The target is a Fur-family transcriptional regulator from Acetomicrobium, or possibly one domain of it. Its binding site is a largely helical surface, bordered by strands and loops, where aromatic and aliphatic side chains lie among polar and charged ones.

Target sequence: MWNVDEILDKLKTRGYKLTGQRKAIVERLCGRKDHPTAEQLYKELKKDYPTISFATIYSTVQLLEEMGYLQILTIDEKKTHFDPTWAAHAHFFCQKCGRLEDIEMEQEEVDKLKNLSEYRTQSLQVYLYGLCPECNNR

The starting design is a helical minibinder of 91 residues: RSRAEEMLAQGDGSLDDAKRVLVQARADVYGEGSPSAAALREVFSHKDTPEELRRYVDEYLAIARADPGNPAALEVGERMRALFTEWERRR

In silico complex, binder last:
């Protein structure tokens, strides 16, 4: 789980303005395992912040991704999902029902994949596609 | 000329074309093929009028101008405003 105060301090140290809306976005994302979309965040935040804009959400999410606190997942062709878990792991997407799951990876596996090419690898995304147990009936 | 400027010049004047140009403006500063570009395309998919897209561009630029530690965001914001203004003029 994120240390929200640590993230906010790092944003402040890098010279980013800590508005109440930006803080709320960081707090709303903290500990999320349901892989929220920008639209979900917008709907949730709008209740307490009626003037919240999508530009504020996107700019904050982009900052978190750049700082390494969040991954933007493109595994779902229909919409992007946000994963505030920084530890490297795989994601599974059920092609029938859209179920999106985290799959643990050993650090050795992560390191092996990052070193497959002669290029300096800056990021790794492992996407698994198939049918979840409920959709994979015999 | 930037890739986004080339796309604007070759475009058909549609709102979807404006959206593609604005996404490319970000790519011209931050690089191609990023997951954040996919998120931006999704945001734009919910903008149904030029006025809604203009509002996003203005809000983004205002946020970027208030963030002294993020010159790349300011560059993107200024490019988006210039490109969108030119797109509006050409319609």
């Amino acid at each position: 789980m994120w240390n929200v105060d640590e993230i906010l301090d790092k944003l402040k140290t890098r010279g980013y303005k800590l508005t109440g809306q930006r803080k709320a976005i960081v707090e709303r994302l903290c500990g999320r395992k349901d892989h929220p979309t920008a639209e979900q965040l917008y709907k949730e935040l709008k209740k307490d912040y009626p003037t919240i804009s999508f530009a504020t959400i996107y700019s904050t999410v982009q900052l978190l991704e750049e700082m390494g606190y969040l991954q933007i997942l493109t595994i779902d062709e229909k919409k992007t999902h946000f994963d505030p878990t920084w530890a490297a792991h795989a994601h599974f997407f059920c092609q029938k029902c859209g179920r999106l799951e985290d799959i643990e990876m050993e650090q050795e596996e992560v390191d092996k994949l990052k070193n497959l090419s002669e290029y300096r690898t800056q990021s790794l995304q492992v996407y698994l596609y198939g049918l979840c147990p409920e959709c994979n009936n015999r | 000329r930037s890739r986004a400027e080339e796309m604007l010049a070759q475009g058909d004047g549609s709102l979807d074309d404006a959206k593609r140009v604005l996404v490319q403006a970000r790519a011209d500063v931050y690089g191609e093929g990023s997951p954040s570009a996919a998120a931006l395309r999704e945001v734009f998919s919910h903008k149904d009028t030029p006025e809604e897209l203009r509002r996003y561009v203005d809000e983004y630029l205002a946020i970027a101008r208030a963030d002294p530690g993020n010159p790349a965001a300011l560059e993107v914001g200024e490019r988006m405003r210039a490109l969108f203004t030119e797109w509006e003029r050409r319609r």

All structures and effects on binding described here come from a structure prediction model, not from laboratory measurement.

At the start, target Tyr58 is surrounded by binder Ser36, Ala39 and Leu40 from helix 3 and Tyr60 from helix 4, and it hydrogen-bonds to binder Arg26 from helix 2. The binder loop after helix 4 reaches target Tyr16, Lys17 and Arg22. Each trial mutates the binder and is compared with the parent sequence, meaning the best design up to that point.

Trial 1 combines L40A and N70F, and the predicted effect is strongly negative. In the parent sequence, binder Leu40 rests against target Tyr58, and loop residue Asn70 against target Tyr16. Alanine would remove hydrophobic surface, while phenylalanine might crowd the loop. The variant cannot be placed reliably on the target, so both explanations are inferences.

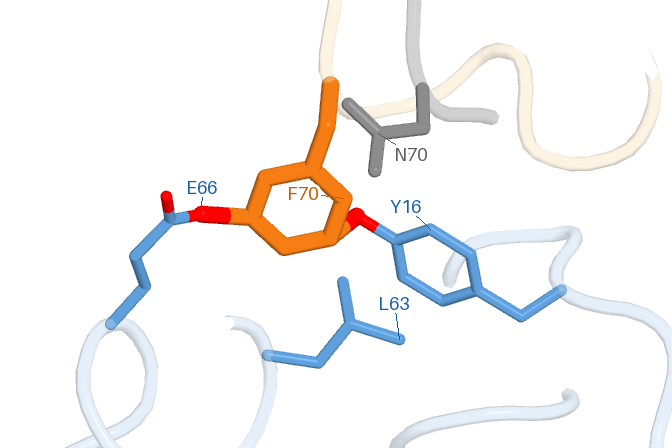
N70F near target Tyr16, Leu63 and Glu66, with the old side chain gray, the new one orange and target residues blue. Dashes in these pictures mark polar contacts in a single prediction; the text counts only contacts that most of the models share.

Trial 2 introduces A39Y, V43Y and I63Y and ranks lower. The original side chains meet the target directly: Ala39 at target Tyr58 and Thr80, Val43 at target Phe54, and Ile63 at target Ala55 and Thr56. Three large rings may be more than this face can accommodate, although no dependable structure emerges to show it.

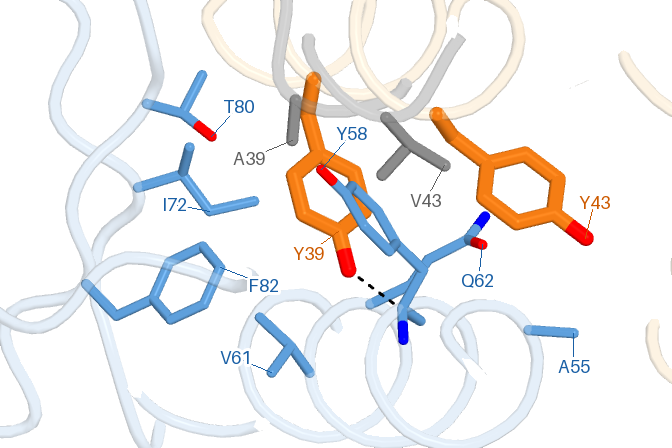
A39Y and V43Y with target residues including Ala55, Tyr58 and Phe82.

In trial 3, R26D alone is predicted to be highly damaging. Binder Arg26 donates a hydrogen bond to target Tyr58, and with aspartate the binding geometry becomes uncertain. Aspartate is much shorter and oppositely charged, so lost reach, altered electrostatics or both could be responsible.

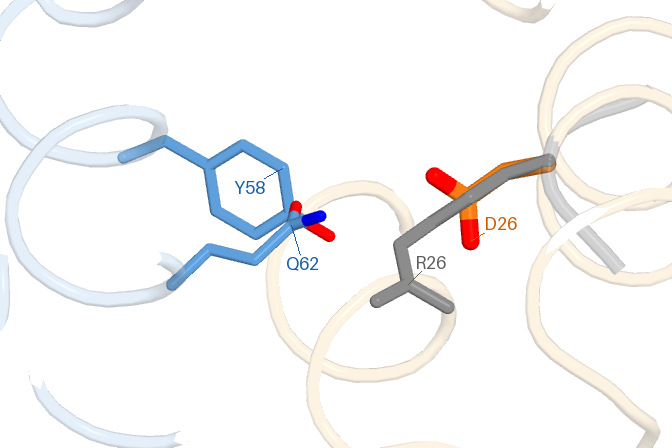
R26D beside target Tyr58 and Gln62, with the variant laid onto the parent's pose.

Trial 4, with A38L and E42Q in helix 3, is predicted to destabilize the complex. Binder Leu38 gains a contact with target Thr74, but Gln42 gives up the hold that glutamate has on the target: contact with Lys79 and hydrogen bonds to the backbone and side chain of Thr80. Binder Tyr60 also leaves target Tyr58. A neutral amide is a weaker acceptor than a carboxylate, which may outweigh the added packing.

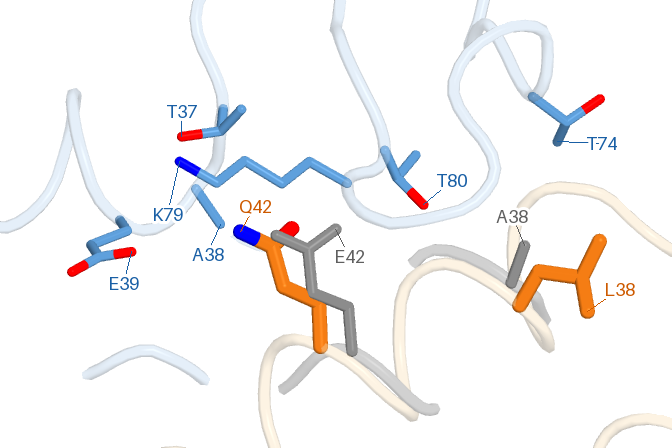
E42Q and A38L near target Thr74, Lys79 and Thr80.

Trial 5 makes S36A, A39T and E42L, all in helix 3, and ranks far lower. Leucine cannot reproduce the hydrogen bonds from binder Glu42 to target Thr80, and the other two mutations alter residues lying against target Tyr58. The modelled complex is too uncertain to separate their effects.

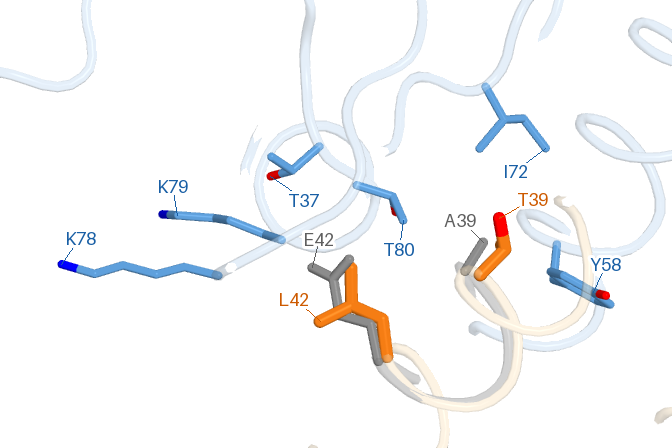
E42L and A39T laid onto the parent's pose, near target Tyr58, Lys79 and Thr80.

For trial 6, comprising E59S, D67W and N70M, the predicted effect is sharply negative. Binder Asp67 normally touches target Tyr16, accepts a hydrogen bond from the backbone of target Lys17 and forms a salt bridge with target Arg22. Bulky, uncharged tryptophan can supply neither polar interaction. Binder Asn70 also touches target Tyr16, whereas Glu59 is peripheral. The loop mutations are thus the likelier cause, though the variant has no trustworthy placement.

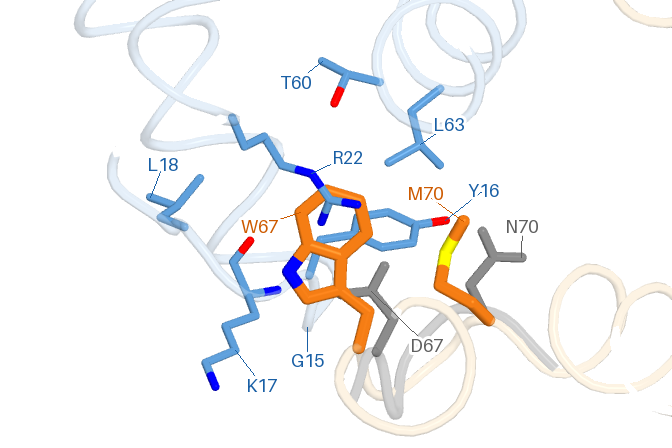
D67W and N70M laid onto the parent's pose, near target Tyr16, Lys17 and Arg22.

Trial 7 is the single mutation A39L, which is predicted to stabilize the complex greatly. Alanine contacts target Tyr58 and Thr80, whereas leucine keeps Tyr58 and extends to target Val61 and Phe82. Binder Ser36 meanwhile exchanges target Tyr58 for Gln62 and Glu65. The gain belongs to this one mutation, most plausibly because leucine fills a hydrophobic pocket that a methyl group leaves largely empty. A39L enters the parent sequence.

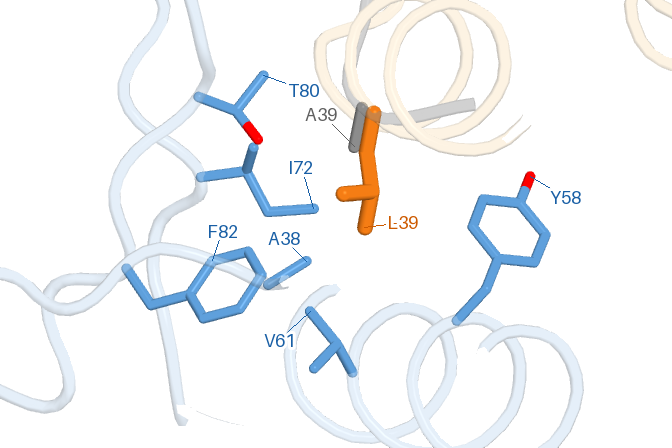
A39L among target Tyr58, Val61, Ile72 and Phe82.

Trial 8 brings together Y30H, L39P and N70P and is predicted to be severely damaging. Proline at 39 removes the pocket-filling leucine and probably distorts helix 3, since it lacks a backbone amide hydrogen. The other mutations alter the partners of target Gln62 and Tyr16, and no well-defined complex results.

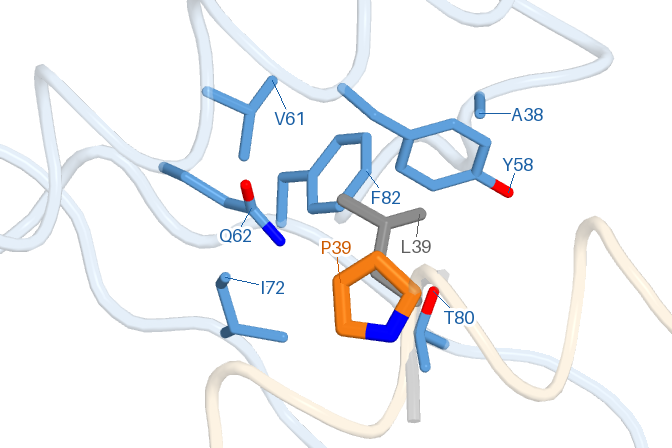
L39P facing target Tyr58, Val61 and Phe82.

With L39V, trial 9 ranks lower than the parent sequence. Valine touches target Tyr58, Ile72, Thr80 and Phe82 but misses Val61, and binder Ser36 loses its hydrogen bond to target Glu65. Hydrophobic character alone seems insufficient: leucine reaches further, and it suits a helix better than a β-branched residue does.

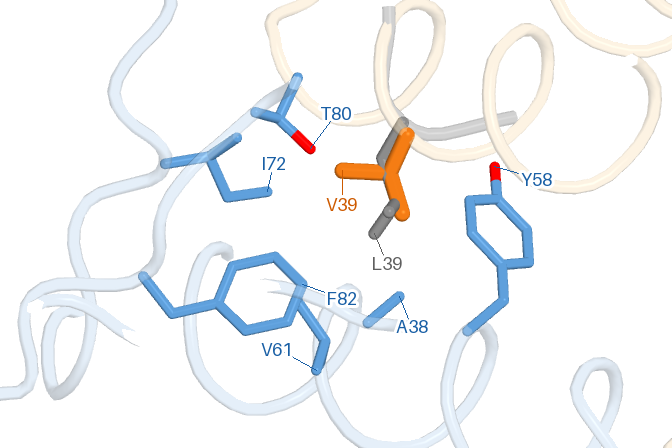
L39V with target Tyr58, Val61, Ile72, Thr80 and Phe82.

Trial 10 pairs E42D with G69K, and the predicted effect is positive. Binder Asp42 preserves the contact with target Lys79 and the hydrogen bonds to Thr80, while loop residue Lys69 only grazes the target. Binder Leu39 now meets target Thr80 and binder Tyr56 meets target Phe54, although binder Tyr30 releases target Gln62. The shorter acid may draw helix 3 closer, but it is not tested alone. Both mutations are carried forward.

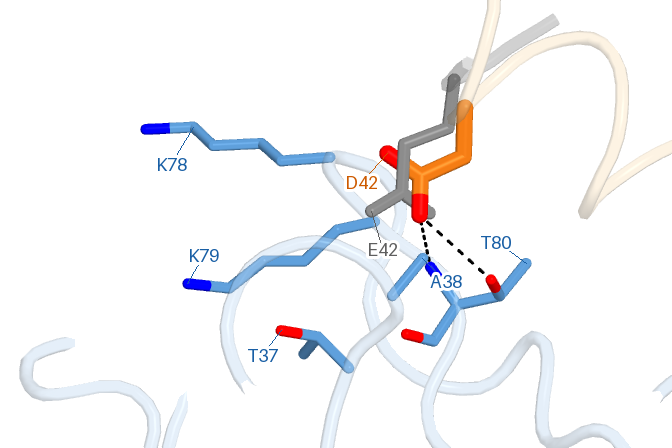
E42D beside target Lys78, Lys79 and Thr80.

In trial 11, P35N and D67K are predicted to destabilize the complex markedly. Binder Asn35, in the loop before helix 3, retains contact with target Ile72, adds a hydrogen bond to its backbone and reaches target Thr74. Binder Lys67, however, loses the bond to the backbone of target Lys17 and sets a positive charge beside target Arg22. This exchange of attraction for repulsion is the more probable cause.

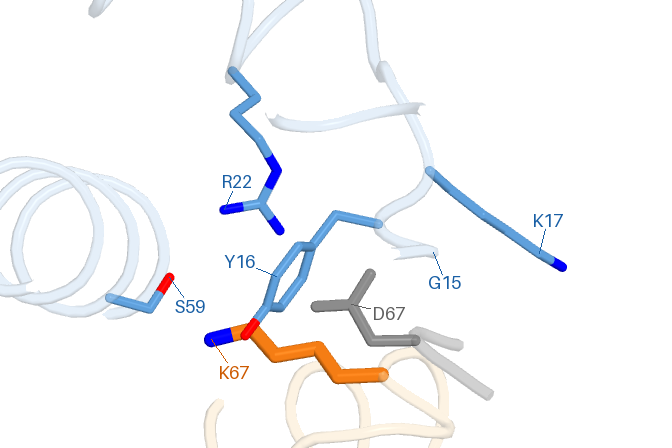
D67K near target Tyr16, Lys17 and Arg22.

Trial 12 consists of K47L, Y56F and K69G and is predicted to be advantageous. Binder Phe56 in helix 4 keeps target Phe54 and Ala55 and adds Tyr58, suggesting that the ring fits this nonpolar patch better without its hydroxyl. Loop positions 47 and 69 stay marginal to the interface. Elsewhere, binder Tyr30 regains its hydrogen bond to target Gln62, and binder Ile63 and Pro68 reach target Ser59 and Gly15, respectively. The contributions cannot be separated, and all three mutations pass into the parent sequence, restoring glycine at 69.

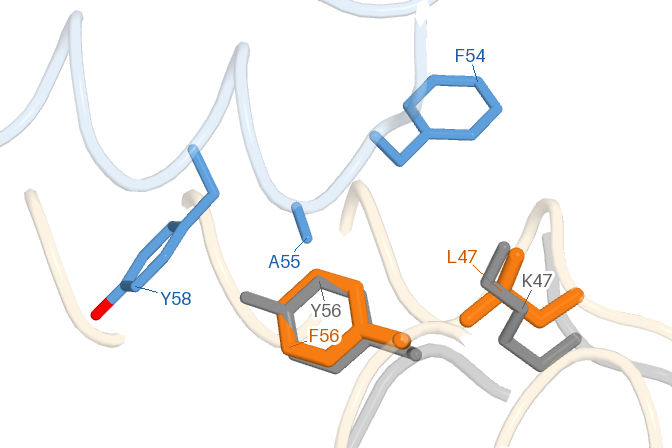
Y56F and K47L with target Phe54, Ala55 and Tyr58.

Trial 13 carries P35A, F56L and D67Q and ranks much lower. Binder Ala35 still touches target Ile72, but Leu56 loses target Phe54. Binder Gln67 leaves target Tyr16, Lys17 and Arg22, and binder Glu59 pairs with that arginine instead. Losing an aromatic contact while the loop disengages may account for the drop.

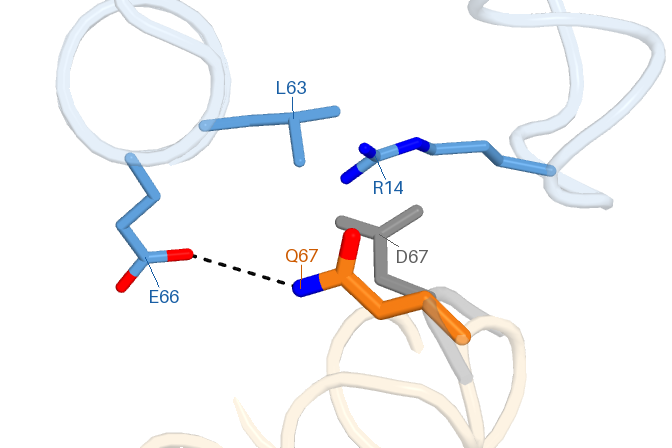
D67Q near target Arg14, Leu63 and Glu66, with the old binder laid onto the new pose.

The mutations of trial 14, Q10R, V23I and H46L, are predicted to be tolerated, with essentially no change in rank. Positions 10 and 23, in helices 1 and 2, make no lasting contact with the target. In helix 3, leucine lies against target Glu39 and Phe54 just as histidine does, so the imidazole appears dispensable. The parent sequence is retained.

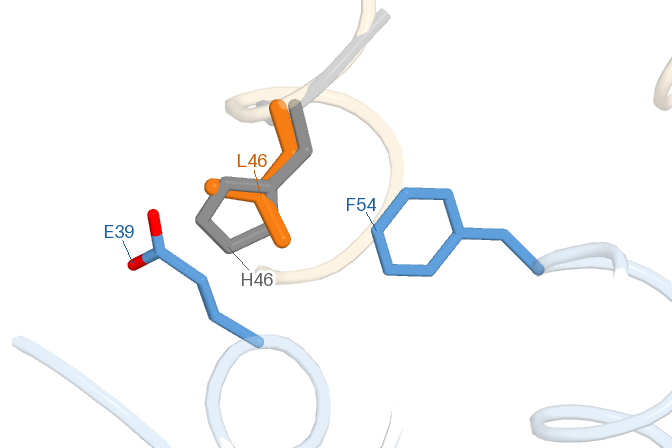
H46L beside target Glu39 and Phe54.

Trial 15 joins P35S, E59I and D67Q, and the predicted effect is about neutral. Binder Gln67 stays against target Tyr16 but lacks the salt bridge and backbone bond of aspartate. Binder Ser35 keeps target Ile72 and, along with Ser36, hydrogen-bonds to target Glu65. Position 59 trades a hydrogen bond with target Ser53 for packing against target Ala55. These new contacts may offset the loss, and the result cautions against blaming D67Q alone in trial 13. None of the mutations is kept.

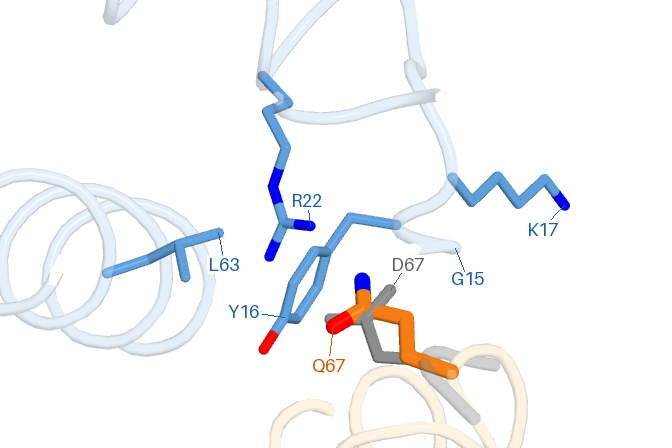
D67Q with target Tyr16, Lys17 and Arg22.

Trial 16 places A38R, L39K and V43S in helix 3 and is predicted to be very damaging. Binder Lys39 abandons target Tyr58, Val61 and Phe82 and forms a salt bridge with target Glu65, as might be expected of a charge avoiding burial. The binder shifts, with Arg38 bonding to the backbone of target Asp76 and Glu77, and Ser43 to target Gln62. Binder Arg26 and Tyr30 lose their hydrogen bonds, and the new polar contacts apparently fail to compensate.

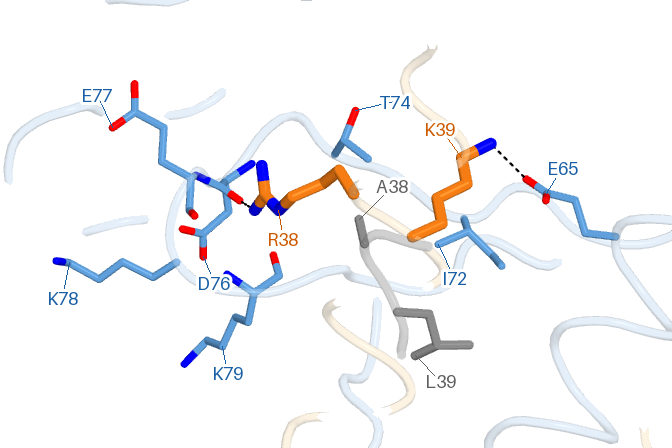
L39K and A38R near target Glu65, Ile72, Asp76 and Glu77.

In trial 17, F56K and A66E, both in helix 4, have a strongly negative predicted effect. Where phenylalanine covers target Phe54, Ala55 and Tyr58, lysine merely brushes Phe54, and binder His46 loses its contacts too. Position 66 is peripheral before and after, so loss of the ring is the more convincing explanation.

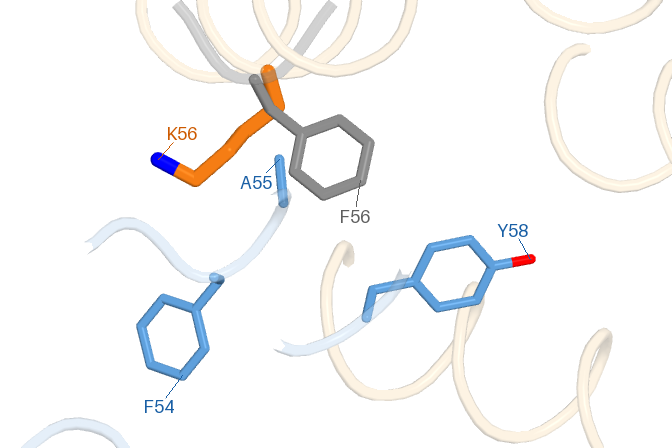
F56K facing target Phe54, Ala55 and Tyr58.

Trial 18, with Y30R, L39H and P68V, ranks about level with the parent sequence. Binder His39 retains the contacts of leucine apart from target Thr80, perhaps because its compact ring can remain uncharged. Binder Arg30 replaces the hydrogen bond to target Gln62 with a salt bridge to target Glu66, and the binder backbone at Val68 and Gly69 bonds to that of target Gly15. These gains could mask a cost at position 39. The mutations are not adopted.

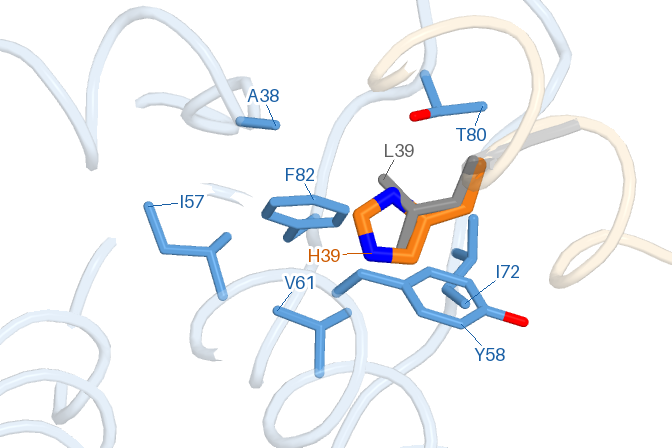
L39H among target Tyr58, Val61, Ile72 and Phe82.

The best design overall is that of trial 12. It differs from the start by A39L, E42D, K47L and Y56F, ranks far higher, and has a confidently predicted interface.

Its sequence is: RSRAEEMLAQGDGSLDDAKRVLVQARADVYGEGSPSAALLRDVFSHLDTPEELRRFVDEYLAIARADPGNPAALEVGERMRALFTEWERRR

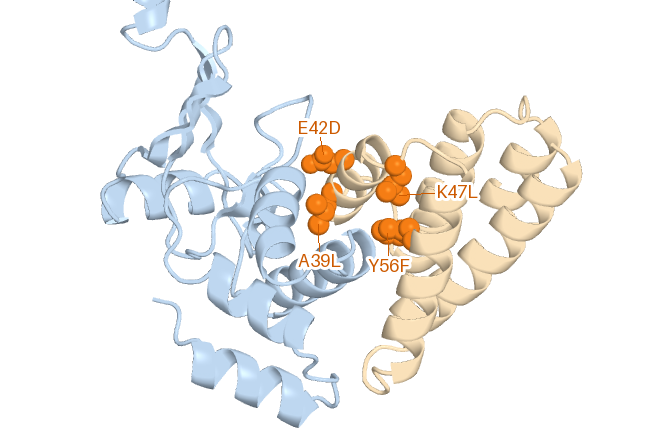
The whole final complex, with the target pale blue, the binder pale orange and the side chains that differ from the start as orange spheres.

Against this target, the predictions favor a hydrophobic core around target Tyr58. The clearest preference is for leucine at binder position 39, reaching target Val61 and Phe82. Alanine and valine rank lower there, while histidine is tolerated in one combination. Phenylalanine at 56 appears well matched to target Phe54, Ala55 and Tyr58, with binder Leu40, Val43, Tyr60 and Ile63 completing the surface.

Around that core, the predictions favor arginine at 26 for target Tyr58, a carboxylate at 42 for target Thr80, and aspartate at 67 for target Lys17 and Arg22, although glutamine can serve at 67 alongside other mutations. Binder positions 30, 35, 46 and 59 seem more permissive. The mutations to avoid, mostly inferred from combinations, are lysine at 39 or 56, proline within helix 3, several bulky rings added to the core at once, aspartate at 26, and a positive charge facing target Arg22.